Side-chain swaps in a minibinder against the formate dehydrogenase gamma subunit

The binder covers a largely helical surface on the gamma subunit of formate dehydrogenase from Actinomycetes. Leucine, valine and aromatic side chains form the middle of this surface, with a histidine and several acidic residues around its rim. All structures and all effects on binding described here are computed predictions, not measurements.

Target sequence: MAGTVPTTESARATTTRELATAGRAQRGPLLPILHAVMAEHGWVSDEDIAVIADVLNLSRADVHGVVSFYHDFRRTPPPAHRVQVCRGEACQAVGAQALYAAAQARFPAGGDVEVGEVFCLGNCALGPSAVLDGTLVGRLTLERLDTAAAGWTA

Starting binder, 80 residues: SNIRTLIFEIPNSELQYVEHPMFEQLEEKGFSVREALMLMKYIEASLRDPKIEEVKIKRTREGDKTIMELTYDGDLKLNQ

Modelled complex:
Amino acid sequence: MAGTVPTTESARATTTRELATAGRAQRGPLLPILHAVMAEHGWVSDEDIAVIADVLNLSRADVHGVVSFYHDFRRTPPPAHRVQVCRGEACQAVGAQALYAAAQARFPAGGDVEVGEVFCLGNCALGPSAVLDGTLVGRLTLERLDTAAAGWTA
Amino acid sequence: SNIRTLIFEIPNSELQYVEHPMFEQLEEKGFSVREALMLMKYIEASLRDPKIEEVKIKRTREGDKTIMELTYDGDLKLNQ
Repeated sequence: MAGTVPTTESARATTTRELATAGRAQRGPLLPILHAVMAEHGWVSDEDIAVIADVLNLSRADVHGVVSFYHDFRRTPPPAHRVQVCRGEACQAVGAQALYAAAQARFPAGGDVEVGEVFCLGNCALGPSAVLDGTLVGRLTLERLDTAAAGWTA
Repeated sequence: SNIRTLIFEIPNSELQYVEHPMFEQLEEKGFSVREALMLMKYIEASLRDPKIEEVKIKRTREGDKTIMELTYDGDLKLNQ
């Protein structure tokens, strides 16, 4: 750092810089750092992207591209619950498209439950599969999804 | 034409996030972040639409691992 640099980094940016600095020596540090930011903040802000790009000497566009590509990273604060239906080829063969559509109808946009997609190639032998609030569930039906979601209501 | 083949070994315990070990292994194989990201986008598209021919994925379960064989056109533009 040159002589004096007046810095008014937010508390969030300071924390993100610490996480990125702690992780930068790893091979392929970007994904581990993004997961650390997700664990700490719950989402990845534009400010976080700028800090990570600076620490790793990557362009903001490259960092943003990775954050936007992976479904497990968020650009907005998280919902109360999340259902991520596997849309991989093997899961499509056992009805994942219909399950995804039914889940979207059951949990419309704007509510406390967010329906998304994930591509998991290995658990499709037990398909259709989904990740419910981080827990992998195989052979999912709408009925079983409703059973799992019953505990989400207060 | 110029066909490339890449092999990924993914422990079955990591299959819910298969994109992470594949991306990390692309970086280990010498792809830049931009190139790896572009190739992962083609892979995702092929999983949604089996008619996509720019990349093909064959998977084989071997015990506690899944072997992912990626075949793609080596002339594919990955840095755009």

In the starting model, the binder's first helix lies against target Leu31, His35, Tyr70 and Asp72. Its second helix runs from target Leu58 and Asp62, across Gly65, Val66 and Phe69, to Phe119 and Leu121. Each variant is built on the running best, initially the starting binder, and compared with it. Swaps always refer to binder positions.

(1) The first variant combines H20N, V33K and K41I. Binder His20 packs against target Leu31, His35, Tyr70 and Asp72 and hydrogen-bonds to His35 and Asp72, while binder Val33 touches target Leu30 and Leu58, and binder Lys41 rests on target Phe69. When these swaps go into the binder, predicted affinity falls sharply, and no reliable complex is obtained. A charge beside two leucines and a shorter reach at position 20 are both plausible costs, but they cannot be separated here.

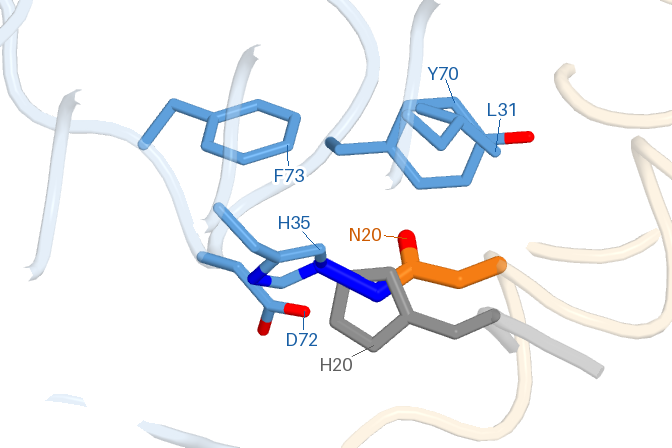
The H20N swap near target Leu31, His35, Tyr70 and Asp72, with the old side chain gray, the new one orange and target residues blue. The close-ups each come from a single predicted structure, whose polar contacts are dashed; some don't hold up in repeat predictions, and the text doesn't count them.

(2) Next come L15Q, L37A and E44P. Binder Leu15 touches target Gly122, and binder Leu37 covers target Gly65, Val66 and Phe69. Binder Glu44 packs on target Phe69 and Phe119, hydrogen-bonds to His71 and lies near the like-charged Glu117. The set is predicted to render the binder less potent, and its placement becomes uncertain. Alanine may leave a cavity, and proline may distort the second helix.

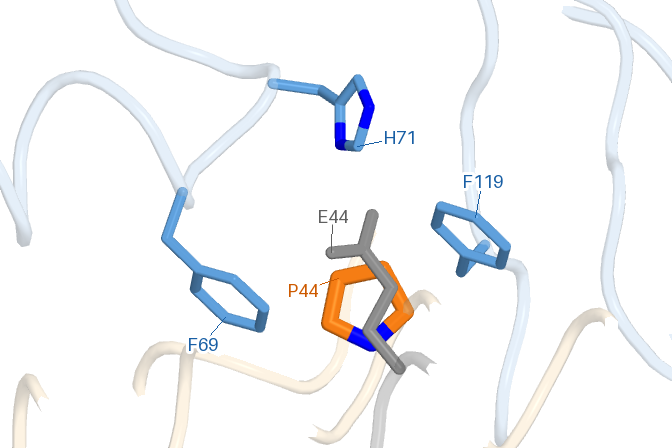
The E44P swap with target Phe69, His71 and Phe119.

(3) F23M and L47M replace binder Phe23, which contacts target Leu31, Val66 and Tyr70, and binder Leu47, which contacts target Phe119 and Leu121. Swapped into the running best, the pair impairs modelled binding and leaves no dependable pose. Both positions remain nonpolar, which suggests that shape or rigidity matters at one or both.

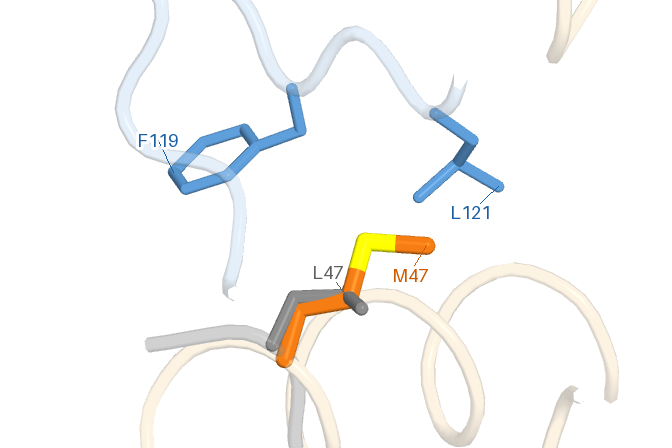
The L47M swap with target Phe119 and Leu121.

(4) H20L and R34G replace binder His20, the hydrogen-bond partner of target His35 and Asp72, and binder Arg34, which forms a salt bridge with target Asp62. In the prediction, the combination seems to hurt binding, and the binder has no well-defined position. Neither new side chain can make those polar interactions, and glycine may also loosen the helix.

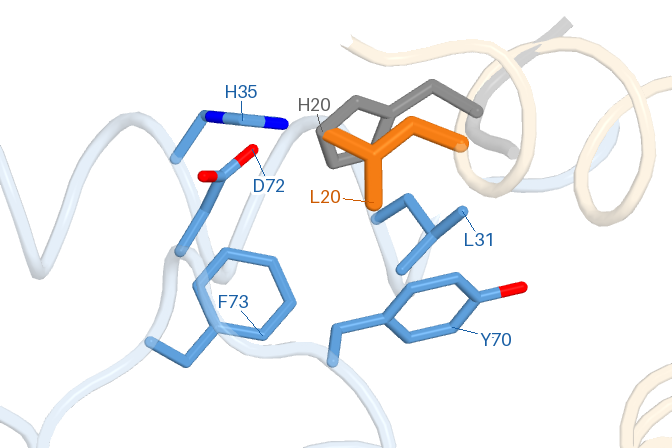
The H20L swap with target Leu31, His35, Tyr70 and Asp72.

(5) E19A alters binder Glu19, which packs against target Tyr70 and makes a backbone hydrogen bond to it. With this swap in place, predicted affinity rises, and the variant becomes the running best. Ala19 keeps both interactions and also touches target Phe119. The hydrogen bond needs no particular side chain, and removing a charge from these aromatic surroundings is probably favorable.

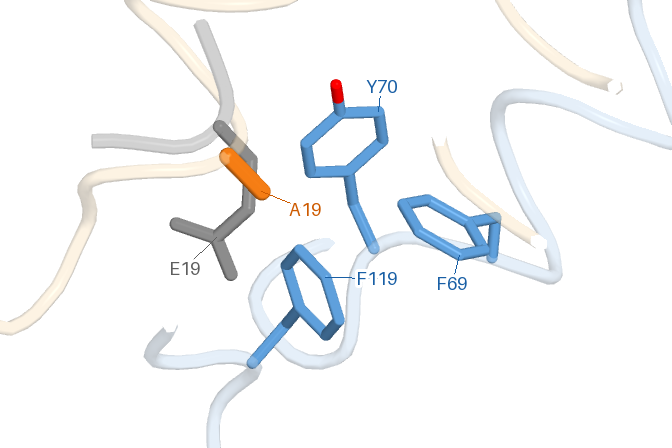
The E19A swap with target Phe69, Tyr70 and Phe119.

(6) L37V shortens the binder leucine lying over target Gly65, Val66 and Phe69. This single swap is expected to make the binder far less potent, and no credible docking remains. Because Gly65 has no side chain, it leaves a shallow hollow that leucine presumably fills. Valine has less reach and, branching close to the backbone, is also less suited to a helix.

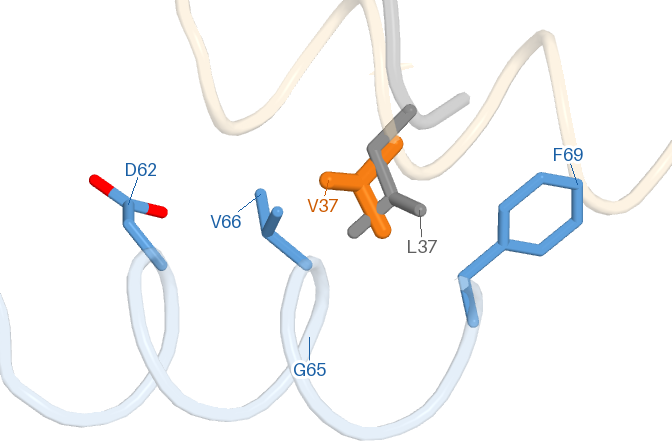
The L37V swap with target Asp62, Gly65, Val66 and Phe69.

(7) R59L changes a strand residue, binder Arg59, which in the running best forms a salt bridge with target Glu89 and a hydrogen bond to the backbone of Leu121. The swap impairs computed binding, and the pose becomes unreliable. A leucine side chain can make neither interaction, so the arginine may be steadying this edge of the interface.

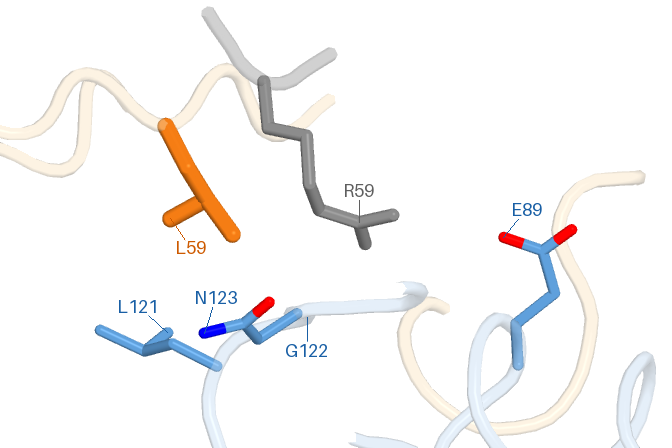
The R59L swap with target Glu89, Leu121, Gly122 and Asn123.

(8) This variant carries E24D, I43F and R48Y. Binder Glu24 packs on target Leu31, binder Ile43 has no consistent target contact, and binder Arg48 pairs with target Glu117 while lying near the like-charged Arg87. Together the swaps seem not to matter for predicted binding, and they are not kept. Asp24 only grazes target Gly28, Leu31 and Pro32, Phe43 stays off the interface, and Tyr48 packs on target Phe119. The Glu117 salt bridge may be dispensable, or its loss may be offset by new packing and relief of repulsion.

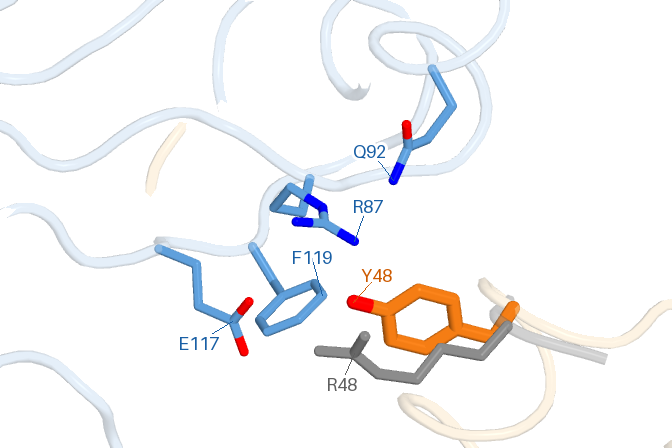
The R48Y swap with target Arg87, Gln92, Glu117 and Phe119.

(9) A19M, K29M and E44H enter together. Binder Ala19 touches target Tyr70 and Phe119, binder Lys29 makes no regular contact, and binder Glu44 packs on target Phe69 and Phe119. When all three are introduced, predicted affinity rises, giving a new running best. Met19 packs on target Phe69 and Tyr70 and retains the backbone hydrogen bond, His44 touches the same rings as the glutamate, and Met29 stays clear of the target. More nonpolar contact and one less charge around Phe69 could explain the gain, though no single swap can be credited.

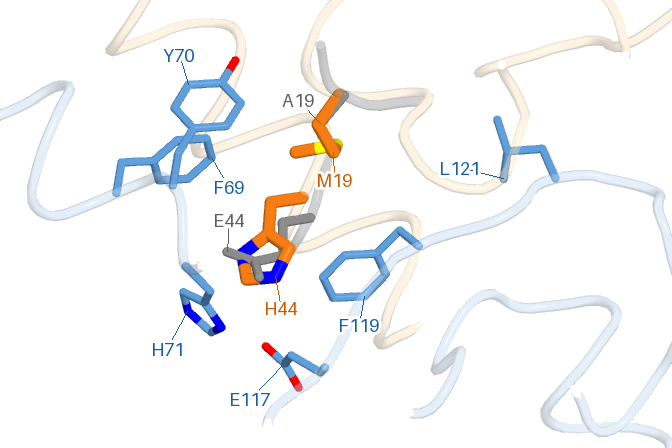
The A19M and E44H swaps with target Phe69, Tyr70, His71 and Phe119.

(10) H20Q and E24M both fall in the first helix. Binder His20 now packs on target Tyr70 and Asp72 and hydrogen-bonds only to Asp72, and binder Glu24 touches target Leu31. The pair is predicted to render the binder more potent and is carried forward. Gln20 hydrogen-bonds to both target His35 and Asp72 and packs on Leu31, His35 and Tyr70. Met24 covers target Leu31 and Pro32, while binder Arg59 loses its packing on target Leu121. A flexible amide may bridge the two polar partners more readily, and methionine suits the nonpolar patch, so either could be responsible.

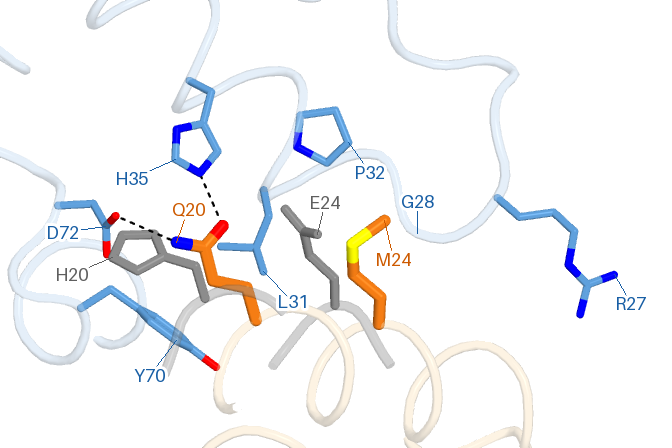
The H20Q and E24M swaps with target Leu31, Pro32, His35, Tyr70 and Asp72.

(11) Q20A and L47E replace binder Gln20, which bridges target His35 and Asp72, and binder Leu47, which rests on target Leu121. Placed in the running best, they impair modelled binding. Ala20 merely brushes target Leu31 and Tyr70, and Glu47 makes no lasting contact. The lost hydrogen bonds are a likely cause, although the lost leucine contact may contribute.

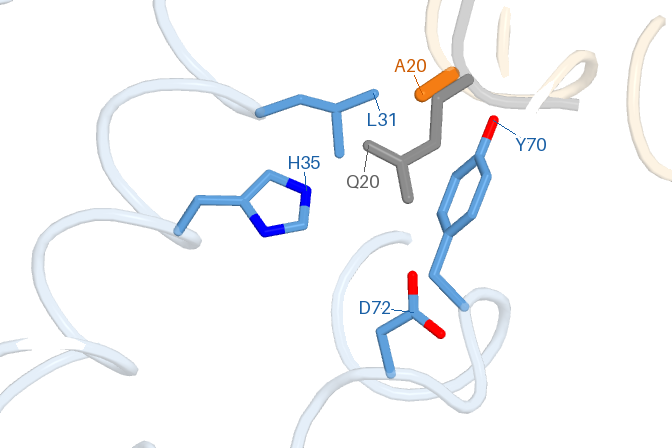
The Q20A swap with target Leu31, His35, Tyr70 and Asp72.

(12) E14D shortens binder Glu14, a loop residue with no regular target contact. The swap seems to make little difference to predicted binding and is not retained. Asp14 also stays away from the target, as might be expected of a small change that preserves the charge.

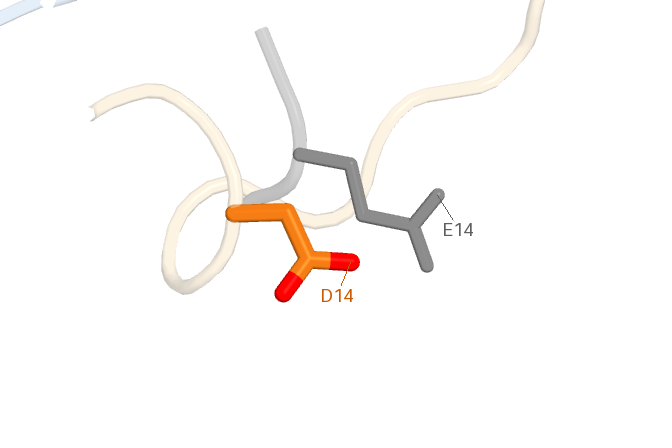
The E14D swap, with no target residue near enough to be drawn.

(13) H44M replaces binder His44, whose partner at this stage is target Phe69. When methionine takes its place, predicted affinity falls. Met44 still packs on Phe69, so the contacts do not explain the loss. Greater hydrophobicity alone is evidently not enough at this position.

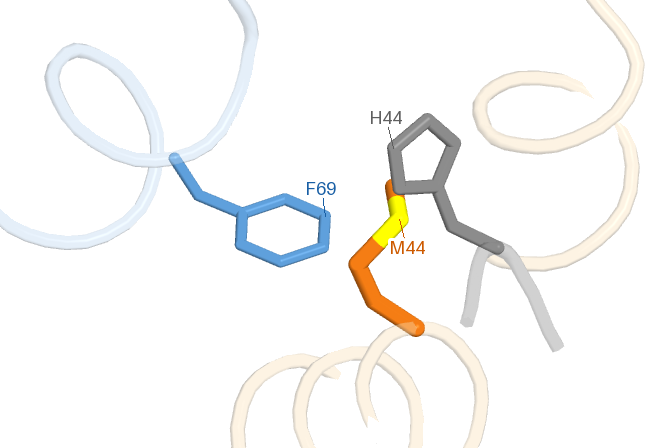
The H44M swap with target Phe69.

(14) F23L and L37F exchange residue types between two central positions. Binder Phe23 touches target Leu31, Val66 and Tyr70, and binder Leu37 touches target Gly65, Val66 and Phe69. The exchange is expected to leave the binder much less potent, with no trustworthy pose. Leucine may underfill the first site and phenylalanine crowd the second. Taken with L37V, this suggests a narrow tolerance for shape at position 37.

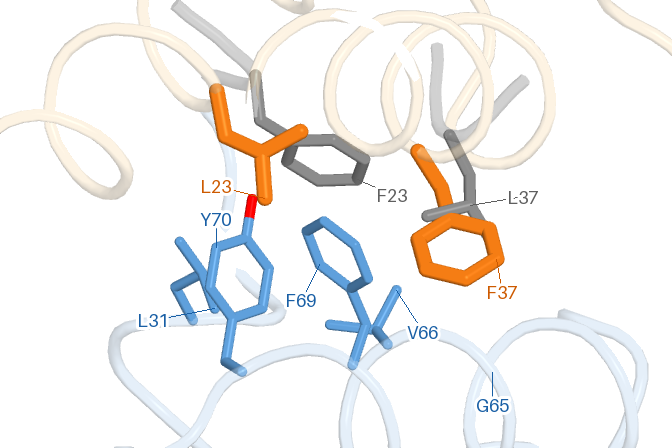
The L37F and F23L swaps with target Leu31, Gly65, Val66, Phe69 and Tyr70.

(15) M24Q, R34E and M40K alter binder Met24, which lies on target Leu31 and Pro32, binder Arg34, which pairs with target Asp62, and binder Met40, which lies on target Phe69. Swapped into the running best, they severely impair computed binding, and the arrangement of the complex is unresolved. Glutamate would face a like charge at Asp62, and two nonpolar contacts become polar or charged. Any of these could contribute.

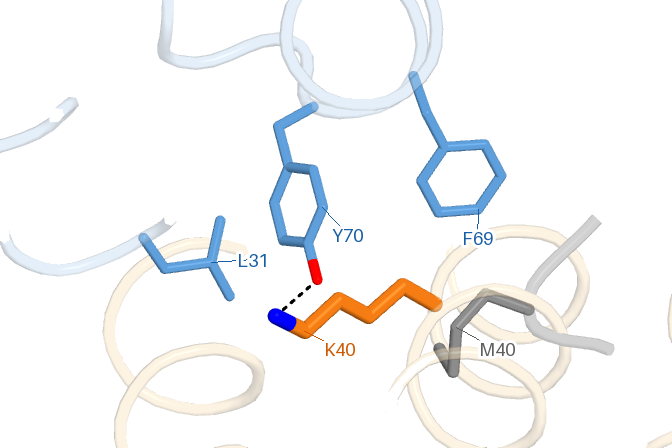
The M40K swap with target Leu31, Phe69 and Tyr70.

(16) The swaps here are L15Q, E27A and R34Y. Binder Leu15 only skims target Leu121 and Gly122, binder Glu27 packs on target Gly28, and binder Arg34 holds the salt bridge to target Asp62. The combination seems to hurt predicted binding badly, and no convincing pose emerges. Losing the salt bridge is the most obvious explanation, since the other two contacts are small, but it is not tested alone.

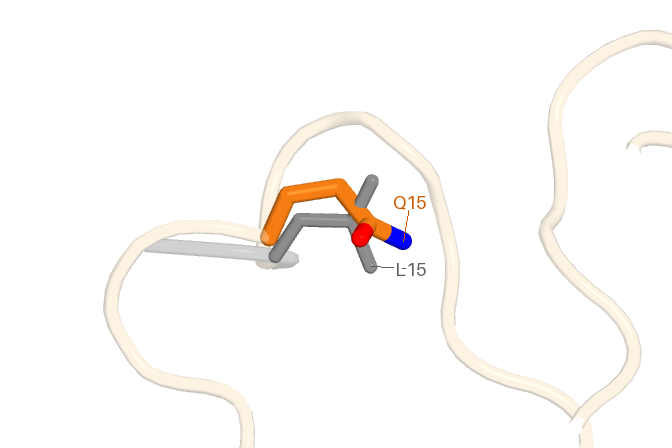
The L15Q swap, with the variant laid onto the earlier design's pose and no target residue near enough to be drawn.

(17) P21K replaces binder Pro21, which lies in the first helix and has no consistent target contact. With lysine there, predicted affinity rises, and this variant takes over as the running best. Lys21 does not engage the target either, and binder Met19 loses its packing on target Tyr70, so the contacts do not account for the gain. One possibility is a subtle adjustment of the helix that carries Gln20, Phe23 and Met24.

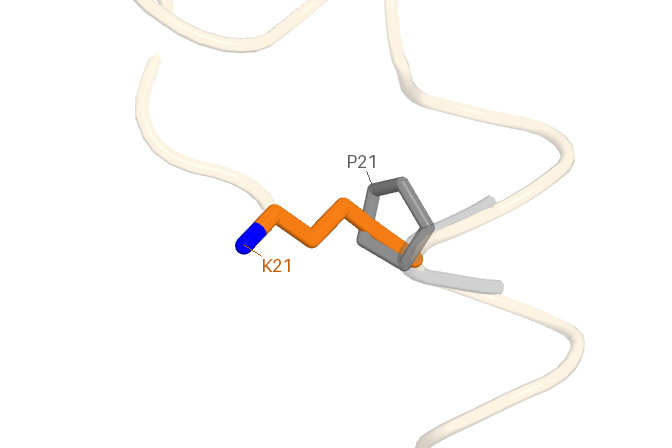
The P21K swap, with no target residue near enough to be drawn.

(18) M19A, E28D and R34E are combined. Binder Met19 packs on target Phe69 and makes the backbone hydrogen bond to Tyr70, binder Glu28 lightly touches target Arg27, and binder Arg34 pairs with target Asp62. The set is predicted to render the binder far less potent, and its position cannot be assigned reliably. Alanine at position 19 was acceptable earlier, so suspicion falls mainly on the charge reversal opposite Asp62.

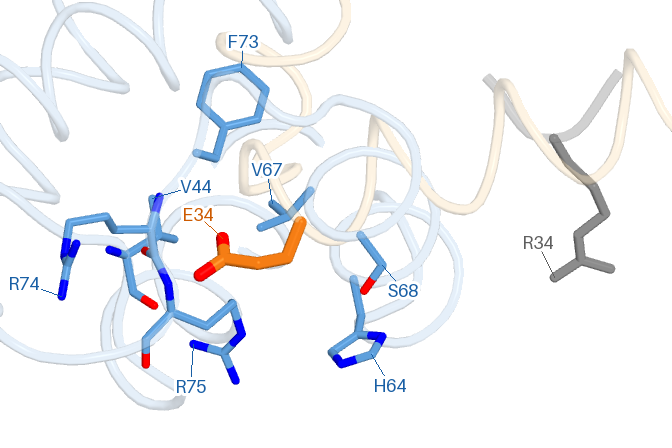
The R34E swap, with the variant laid onto the earlier design's pose and target residues including His64, Val67, Ser68 and Arg75.

(19) L37N, K41L and H44W change the three binder residues Leu37, Lys41 and His44. All touch target Phe69, and Leu37 also covers Gly65 and Val66. Introduced together, the swaps greatly impair modelled binding. Asn37 gives up the leucine's packing for a hydrogen bond to the backbone of target Asp62, while Leu41 stays on target Phe69 and Trp44 touches Phe69 and Phe119. Binder Leu15, Val18 and Met19 gain packing on target Gly122, Leu121 and Tyr70, respectively, but Met19 loses its backbone hydrogen bond. The added contacts probably cannot make up for the missing leucine, although the other swaps may share the blame.

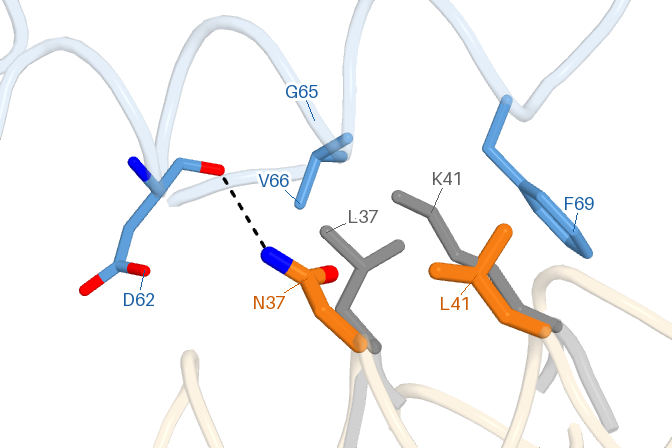
The L37N and K41L swaps with target Asp62, Gly65, Val66 and Phe69, with the old binder laid onto the new pose.

The best design overall is variant 17, which differs from the start by E19M, H20Q, P21K, E24M, K29M and E44H. Its predicted binding is far better than that of the starting binder, and its interface is modelled with confidence.

Final sequence: SNIRTLIFEIPNSELQYVMQKMFMQLEEMGFSVREALMLMKYIHASLRDPKIEEVKIKRTREGDKTIMELTYDGDLKLNQ

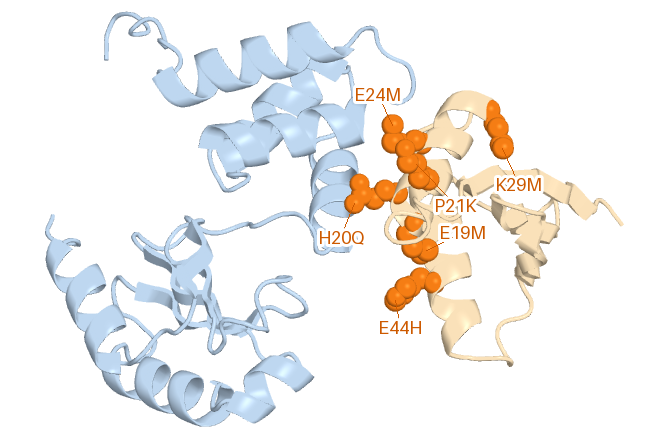
The whole final complex, with the target pale blue, the binder pale orange and the side chains that differ from the start shown as orange spheres.

The predictions favor a closely fitted nonpolar center on target Leu31, Gly65, Val66 and Phe69. Leucine at binder position 37 is the clearest requirement, and Phe23, Val33 and Met40 extend the packing, though these three were changed only in combinations. Around target Phe69, the models favor an uncharged residue at binder position 19 and histidine over methionine at 44, with Lys41 lying alongside. Methionine at 24 fits target Leu31 and Pro32, and lysine is preferred to proline at 21 despite making no steady contact.

At the rim, the predictions favor glutamine at binder position 20 to hydrogen-bond with target His35 and Asp72, and arginine at 34 to pair with target Asp62. Every variant lacking Arg34 fares worse, although each carries other swaps. Arg59 also appears worth keeping, even though it is not among the final contacts. The changes to avoid are smaller, bulkier or polar residues at 37, new charges against the nonpolar center, an acid facing Asp62, and side chains at 20 that cannot reach its hydrogen-bond partners.